# Minibinder design against a gammaproteobacterial glutathione S-transferase family protein

Target sequence: MYRLHGFYTQNSLKALYVLEELGVDFEFHYVDLFKGEHRGEAFRRMTPVGKVPVLEHDGSYLFESGAICRYLANAERSPLYPADPKQRAQVDQWLDFFANHIGRWLTTLYFERLLKPQAGLGPTNEPACEEAERFAHQQLKMLERSLEGSEYLANNALSIADLFGFALAEQIWELEFPVDDYPRVKAWLERIAARDCVARARARLAAAM

Starting binder: MSEKDKIFEKIREKIKNAKTQEEFSKYFKEYVGEMAEEYSKDFDKEERKLFLAIAEQGAKKYIRLVAPLYEQ

Backbone model:
């Protein structure tokens, strides 16, 4: 029995989308970060880092959303994470791209443009925002090129790279970051958003409240 | 049950009974706001300002994900 301990932030959504796409039985345990439930003794026994998501499977615990997504697809022998080394490498390069690169500019823009003004924490750091926007456009251009002639990021098939990547990339909508120059990225976002696994994940989040 | 617990439970009931996207969004924002204020009451001033902003943006994210399940 799988049990996902998570919240509605992007790292938990990565694992939740994969579980729903796999169609396996699992329990979703809502961990309310704004009530500090991740700081409780019970949660800390499950993870050395005190962060969501945590996957529980047969008495074992696993943290890191990328490791969780890979584990789930492997454990279910799903083509979402192909066994063939060349095909797997194509999935892995996108997982690493999303995990290591996209998050940095999102964090800067989210802090400087949404949180900082709202919290009254001083003037926007315009040079940092300009740098973050430059990286964002560079990375969107790379994604746009990769989707030429393909509906999915790797191997012309849906993979954990698309679901993991979507959980991060849908934050573009939160920032109202313009994507009109990237029609293939826009179409990809809309394509993944329209999958049943996303609708089921949203219903599961609603039921958890 | 403390007075705050009674407040939280009352707002939670409003969320459960919400029928429109607007009702859900209003009550959920209220719920997260009250919870975030209570949880952060002993934070230092600047930490609290940031925490409350994060909680508000978190509520907007949840609403974006879940409100479409409701009628307009």
């Amino acid at each position: 029995m799988y049990r996902l301990h998570g919240f509605y932030t992007q790292n938990s959504l990565k694992a939740l989308y994969v579980l729903e796409e796999l169609g396996v039985d699992f329990e979703f345990h809502y961990v309310d970060l704004f009530k500090g439930e991740h700081r409780g003794e019970a949660f800390r026994r499950m993870t050395p880092v005190g962060k969501v998501p945590v996957l529980e499977h047969d008495g074992s615990y696993l943290f890191e959303s990328g490791a969780i997504c890979r584990y789930l697809a492997n454990a279910e022998r799903s083509p979402l994470y192909p066994a063939d080394p060349k095909q797997r490498a194509q999935v892995d390069q996108w997982l690493d791209f999303f995990a290591n690169h996209i998050g940095r500019w999102l964090t800067t823009l989210y802090f400087e443009r949404l949180l900082k003004p709202q919290a009254g924490l001083g003037p926007t750091n315009e040079p940092a925002c300009e740098e973050a926007e430059r990286f964002a456009h560079q990375q969107l251009k790379m994604l746009e090129r990769s989707l030429e002639g393909s509906e999915y990021l790797a191997n012309n098939a849906l993979s954990i790279a698309d679901l993991f990547g979507f959980a991060l990339a849908e934050q573009i909508w939160e920032l109202e970051f313009p994507v009109d120059d990237y029609p293939r990225v826009k179409a990809w976002l809309e394509r993944i958003a329209a999958r049943d696994c996303v609708a089921r994940a949203r219903a599961r989040l609603a039921a958890a409240m | 049950m403390s007075e705050k617990d009674k407040i939280f439970e009352k707002i939670r009931e409003k969320i459960k009974n919400a029928k429109t996207q607007e009702e859900f969004s209003k009550y959920f924002k209220e719920y997260v706001g009250e919870m975030a204020e209570e949880y952060s009451k002993d934070f230092d001033k600047e930490e609290r300002k940031l925490f409350l902003a994060i909680a508000e943006q978190g509520a907007k994210k949840y609403i974006r994900l879940v409100a479409p399940l409701y009628e307009q």

Every structure and binding effect described here was predicted by computation, not measured.

## The third helix and its neighbours

Introducing p.Leu50Phe and p.Gln57Phe into the starting binder, the current lead at the outset, sharply lowered predicted binding. Binder Leu50 had rested on target Leu115 and Leu121, while Gln57 lay against target Leu114 and Leu115 and hydrogen-bonded to Gln118. Aromatic rings might suit such leucines, but this candidate had no reliable bound structure to explain the loss.

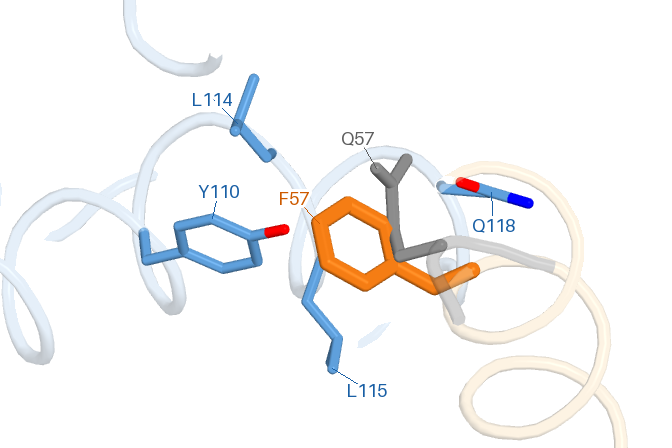
Binder p.Gln57Phe near target Tyr110, Leu114, Leu115 and Gln118, with the old side chain gray, the new one orange and target residues blue. Each close-up shows one of several predicted models, with close polar atoms joined by dashes; some don't hold up in repeat predictions, and the text doesn't count them.

Under p.Met35Leu, p.Ala53Asn, p.Ala55Ser and p.Ala59Ile, the modelled interaction was strongly disfavoured, and its geometry was uncertain. Binder Met35 had touched target Lys35, and Ala59 grazed target Tyr8. Binder Ala53 had fitted against target Leu115, Gln118 and Ala119, and Ala55 against target Phe34. Polar replacements may have suited these largely nonpolar spots poorly.

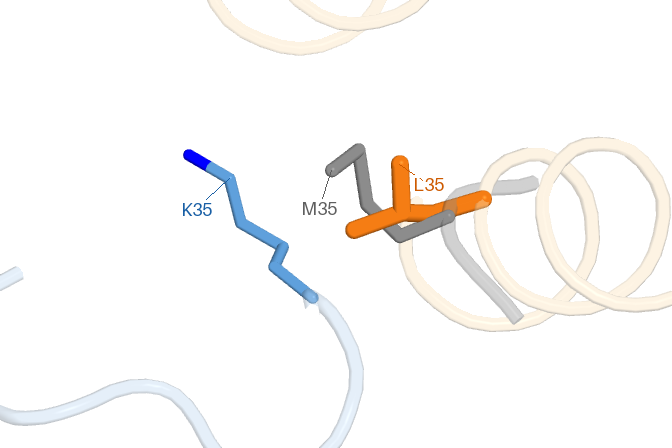
Binder p.Met35Leu beside target Lys35, overlaid on the earlier pose.

The computed outcome of p.Ile54Leu, p.Glu56Ser, p.Lys61Glu and p.Val66Trp was a large loss of binding, with no dependable placement. The original binder residues had contacted target Phe34 and Leu115 (Ile54), Gln118 (Glu56), Tyr8, Thr9 and Glu174 (Lys61), and Ala206 (Val66). Reversing the lysine's charge would replace its salt bridge to target Glu174 with repulsion, one plausible cause among several.

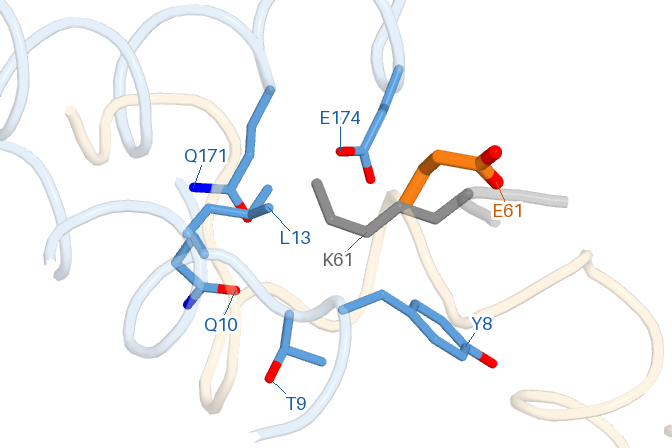
Binder p.Lys61Glu near target Tyr8, Thr9 and Glu174, overlaid on the earlier pose.

As far as predicted binding went, p.Glu46Trp with p.Leu69Arg was roughly neutral. Binder Trp46 settled on target Leu121 and Arg69 on target Ala206, both of which the old side chains had only brushed. Extra contact at these edges brought no evident benefit, and neither mutation was kept.

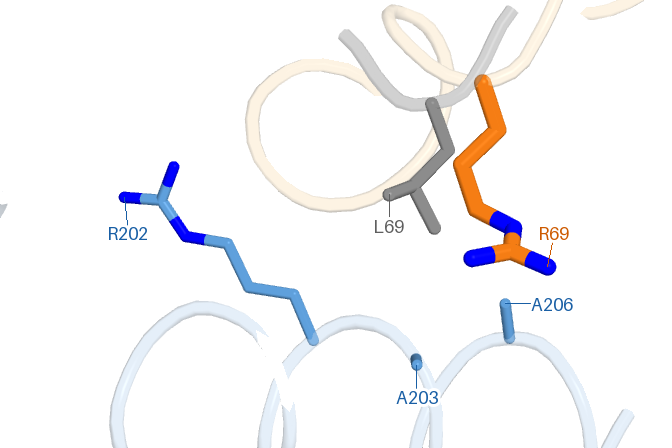
Binder p.Leu69Arg beside target Arg202, Ala203 and Ala206.

## Facing the target's Tyr8, Phe34 and Glu174

According to the prediction, the p.Ala55Lys and p.Lys61Glu candidate bound far worse than the current lead. It could not be placed reliably. It again removed the positive partner of target Glu174, but also put a long, charged side chain where binder Ala55 had met target Phe34, so either mutation could have been responsible.

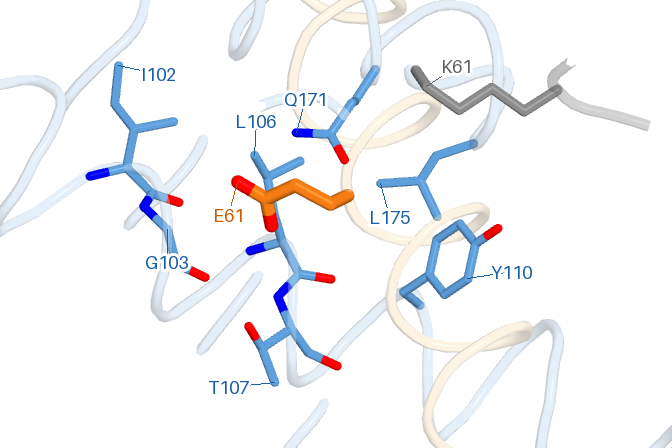
Binder p.Lys61Glu, overlaid on the earlier pose, with target residues including Leu106, Tyr110, Gln171 and Leu175.

Introducing p.Val32Asp and p.Gly58Thr lowered predicted binding. Binder position 32 remained marginal to the interface. Binder Gly58 had made a backbone hydrogen bond to target Tyr8, whereas Thr58 pressed against target Tyr8 and Phe34. Binder Phe28 gained contact with that tyrosine, but Ile54 and Lys61 lost theirs with target Phe34 and Tyr8, respectively, suggesting crowding.

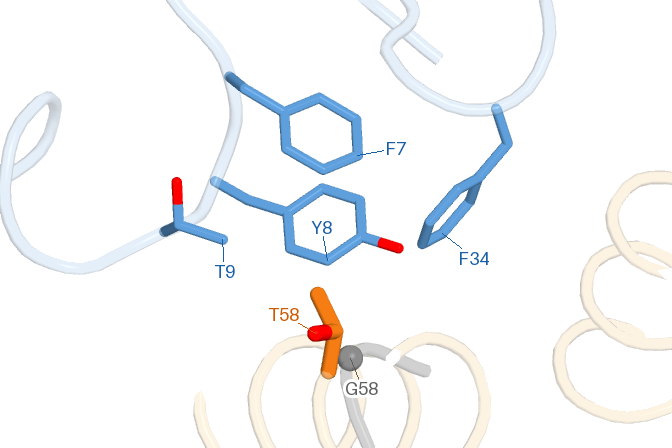
Binder p.Gly58Thr beside target Phe7, Tyr8, Thr9 and Phe34.

Under p.Phe51Tyr, p.Ala55Ile, p.Lys61Gln and p.Leu69Phe, the predicted interaction was heavily disfavoured, and no convincing complex emerged. Binder Phe51 and Ala55 had both touched target Phe34, while Leu69 was peripheral. Glutamine could not preserve the salt bridge to target Glu174, and isoleucine may have been too bulky, though neither was tested alone.

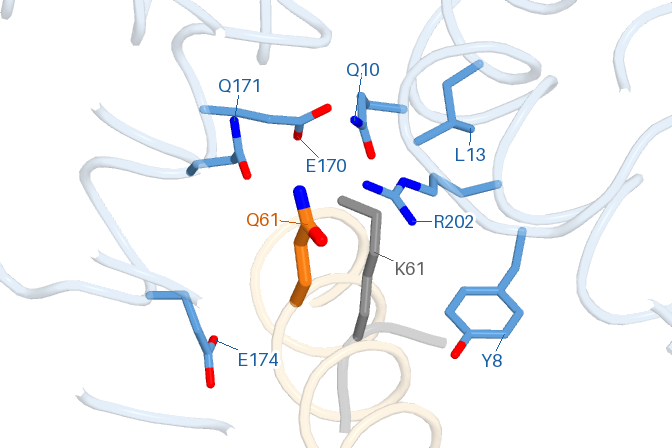
Binder p.Lys61Gln near target Tyr8, Glu170, Gln171 and Glu174.

The modelled outcome of p.Phe51Tyr with p.Arg64Gln was a loss of binding. Binder Tyr51 stayed on target Phe34 and added a hydrogen bond to its backbone. However, Gln64 gave up the arginine's salt bridges to target Glu170 and Glu174, and binder Ile54 and Lys61 again left target Phe34 and Tyr8. These losses probably outweighed the new bond.

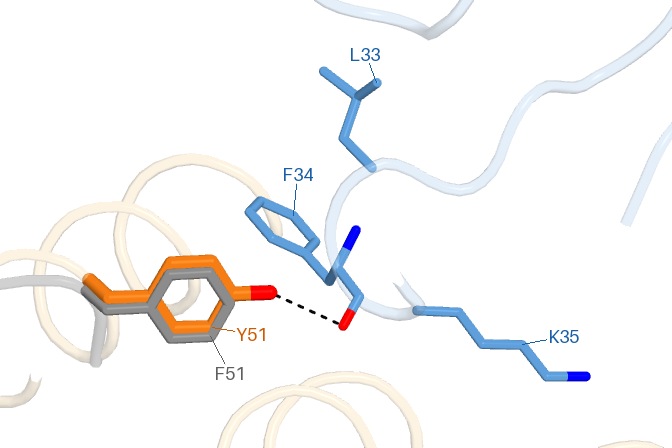
Binder p.Phe51Tyr beside target Leu33, Phe34 and Lys35.

## Along the target's Leu114 to Gln118

For predicted binding, p.Glu56His with p.Gln57Phe was beneficial, and this candidate became the current lead. Both old side chains had hydrogen-bonded to target Gln118. Now binder His56 lay against it, Phe57 covered target Leu114, Leu115 and Gln118, and binder Glu46 reached target Leu121. Covering the leucines with a nonpolar ring plausibly helped, although the same mutation had fared badly alongside p.Leu50Phe.

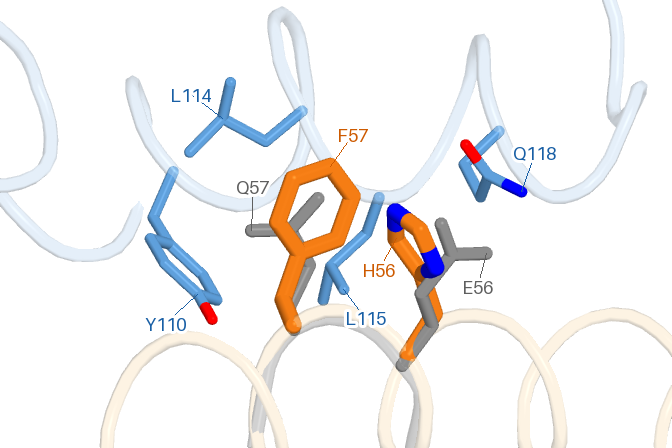
Binder p.Gln57Phe and p.Glu56His near target Tyr110, Leu114, Leu115 and Gln118.

According to the prediction, the p.Leu50Val and p.Phe57Tyr candidate bound worse than the current lead. Binder Tyr57 additionally reached target Tyr110, and Leu65 met target Leu13, but the shorter Val50 lost target Leu115. Binder Glu46 also left target Leu121, and Arg64 lost its salt bridge to target Glu174. Thinner coverage of the leucines may have contributed.

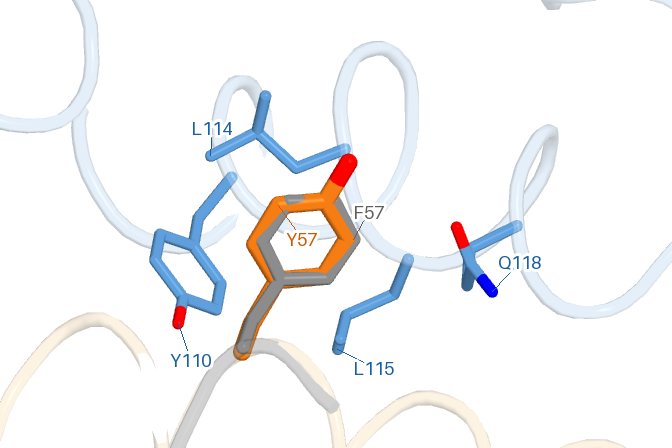
Binder p.Phe57Tyr near target Tyr110, Leu114, Leu115 and Gln118.

## The acidic patch and the binder's second helix

Introducing p.Arg64Glu and p.Leu65Tyr greatly lowered computed binding. Binder Glu64 put a negative charge near target Glu174, formerly a salt-bridge partner, and Tyr65 extended from target Arg202 to Ala203. The whole binder shifted, gaining contact with target Phe111 while its Tyr31 left target Met209. Repulsion, added bulk or both could have displaced it.

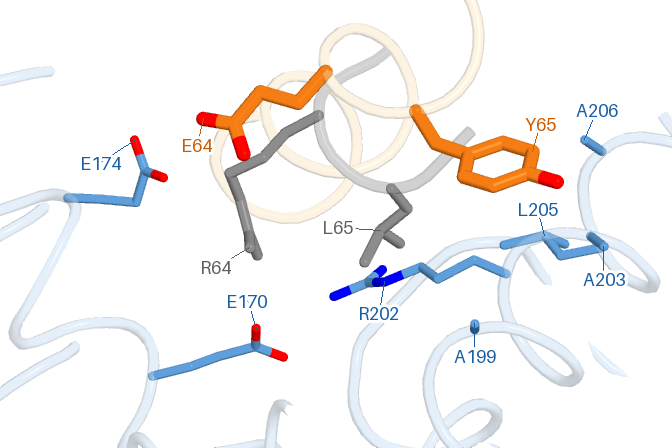
Binder p.Leu65Tyr and p.Arg64Glu near target Glu170, Glu174, Arg202 and Ala203.

Under p.Phe28Tyr and p.Tyr39Asn, the predicted interaction was favoured, and both mutations entered the current lead. Binder Tyr28 stayed on target Met209, now joined by binder Arg12 and Ile15. Asn39 only skimmed target Phe34 and Lys35, where the tyrosine had lain closely, and a few contacts elsewhere disappeared. Fuller enclosure of the hydrophobic methionine may have more than compensated.

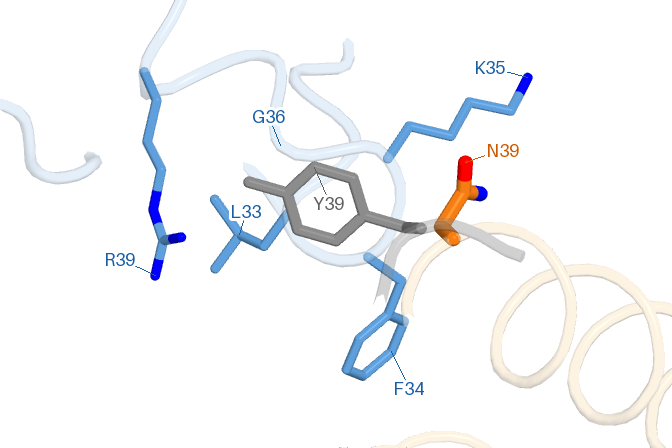
Binder p.Tyr39Asn near target Phe34, Lys35, Gly36 and Arg39.

The expected outcome of p.Asn39Ser with p.Gly58Ala was a loss of binding. Binder Ser39 hydrogen-bonded to the backbone of target Phe34. Ala58 retained the backbone bond to target Tyr8 and added contact with that residue and target Phe34. These apparent gains did not explain the result, though, as with threonine, a side chain at binder position 58 may have been a tight fit.

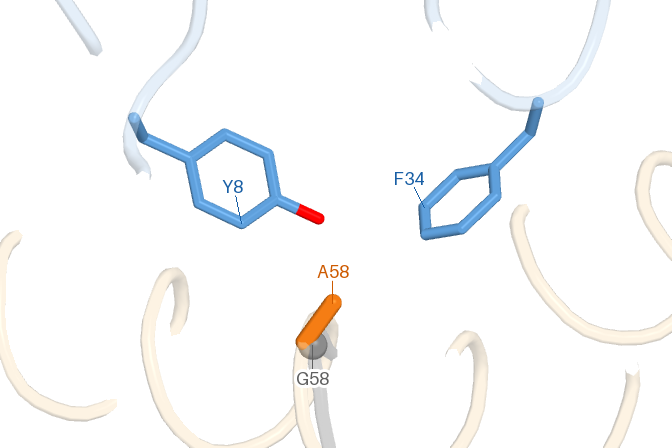
Binder p.Gly58Ala beside target Tyr8 and Phe34.

## Around the target's Leu115 and Leu121

As far as modelled binding went, p.Leu50Phe with p.Leu52Lys was severely detrimental, leaving no trustworthy bound arrangement. Binder Leu50 had sat on target Leu115 and Leu121, whereas Leu52 had no consistent target contact. The lysine might have disturbed the binder's own fold, but its effect could not be separated from the phenylalanine's.

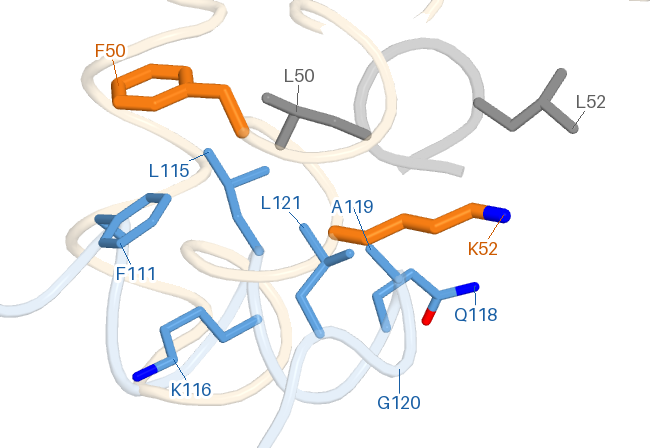
Binder p.Leu50Phe and p.Leu52Lys near target Leu115, Ala119 and Leu121, overlaid on the earlier pose.

According to the prediction, the candidate with p.Asp44Asn, p.Leu50Phe, p.Ile54Arg and p.Phe57Ile bound better, and it replaced the current lead. Binder Asn44 remained off the interface. Phe50 kept contact with target Leu115 and Leu121, and Arg54 with target Phe34 and Leu115, presumably through its hydrocarbon stem. Ile57 traded target Leu115 for Tyr110, retaining Leu114 and Gln118. The gain came despite binder Arg64 losing its salt bridge to target Glu174.

Both earlier Phe50 candidates had also carried Phe57, so the smaller isoleucine may have made room, though no candidate isolated this.

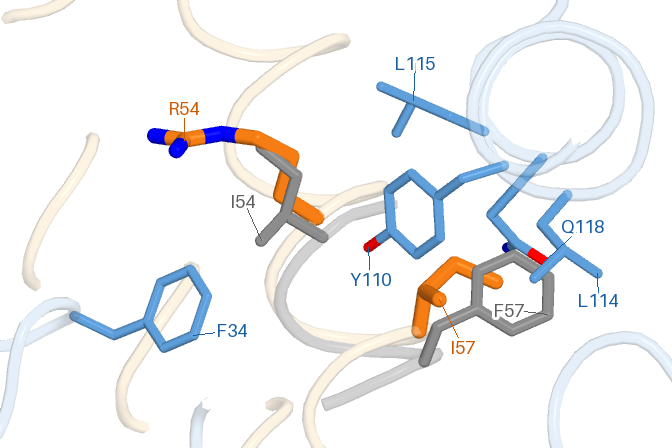
Binder p.Phe57Ile and p.Ile54Arg near target Phe34, Tyr110, Leu114, Leu115 and Gln118.

## The target's Lys35, Gln118 and C-terminal end

Introducing p.Tyr31Met, p.Asn39Gln, p.Ala53Pro and p.Leu65Gly steeply lowered predicted binding, and the placement became unreliable. In the current lead, binder Tyr31 and Asn39 hydrogen-bonded to target Lys35 and the Phe34 backbone, respectively. Binder Ala53 touched target Gln118 and Ala119, and Leu65 touched target Arg202 and Leu205. Beyond endangering these contacts, proline and glycine probably destabilized the binder's third helix.

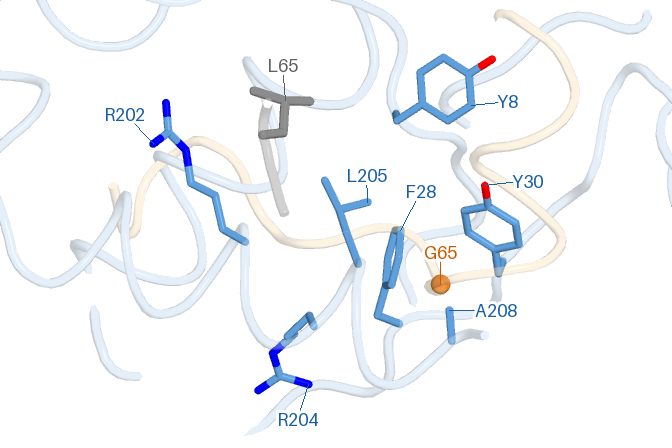
Binder p.Leu65Gly near target Tyr8, Arg202 and Leu205, overlaid on the earlier pose.

Under p.Tyr31Ile and p.His56Leu, the computed interaction was strongly disfavoured, again without a credible complex. Binder Tyr31 had lain on target Met209 while hydrogen-bonding to Lys35, and His56 by now hydrogen-bonded to target Gln118. Neither nonpolar replacement could make those bonds, which may explain the loss.

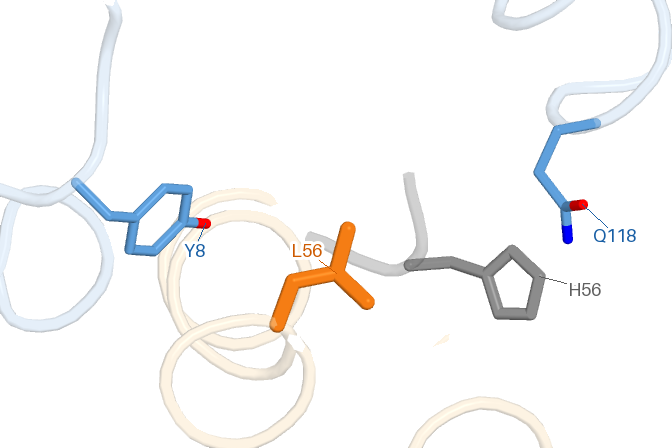
Binder p.His56Leu with target Tyr8 and Gln118, overlaid on the earlier pose.

## What the target asks of a binder

The best design carried p.Phe28Tyr, p.Tyr39Asn, p.Asp44Asn, p.Leu50Phe, p.Ile54Arg, p.Glu56His and p.Gln57Ile relative to the start. It was predicted to bind far better, with a confidently modelled interface.

Final binder: MSEKDKIFEKIREKIKNAKTQEEFSKYYKEYVGEMAEENSKDFNKEERKFFLARAHIGAKKYIRLVAPLYEQ

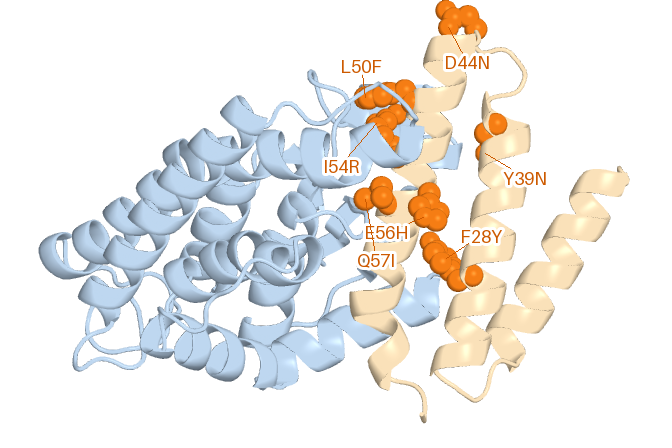
The final complex, with the target pale blue, the binder pale orange and side chains that differ from the start as orange spheres.

The predictions favoured nonpolar binder side chains at 50 and 57, covering the target's Tyr110, Leu114, Leu115 and Leu121, though not two phenylalanines together. Target Phe34 was served by binder Phe51, a small Ala55 and isoleucine or arginine at 54. Binder Tyr28, Tyr31 and Ile15 surrounded target Met209, while Tyr62, Leu65 and Val66 lay along the target's last helix.

The favoured polar contacts were binder Lys61 with target Glu174, Tyr31 with target Lys35, Asn39 with the target Phe34 backbone and His56 with target Gln118. Binder position 58 did best as glycine, its backbone bonded to target Tyr8.

The predictions argued against neutral or acidic residues at binder 61 and 64, larger side chains at 53, 55 and 58, nonpolar replacements at 31 and 56, and new helix breakers. Since mutations always came in groups, these preferences remained inferences.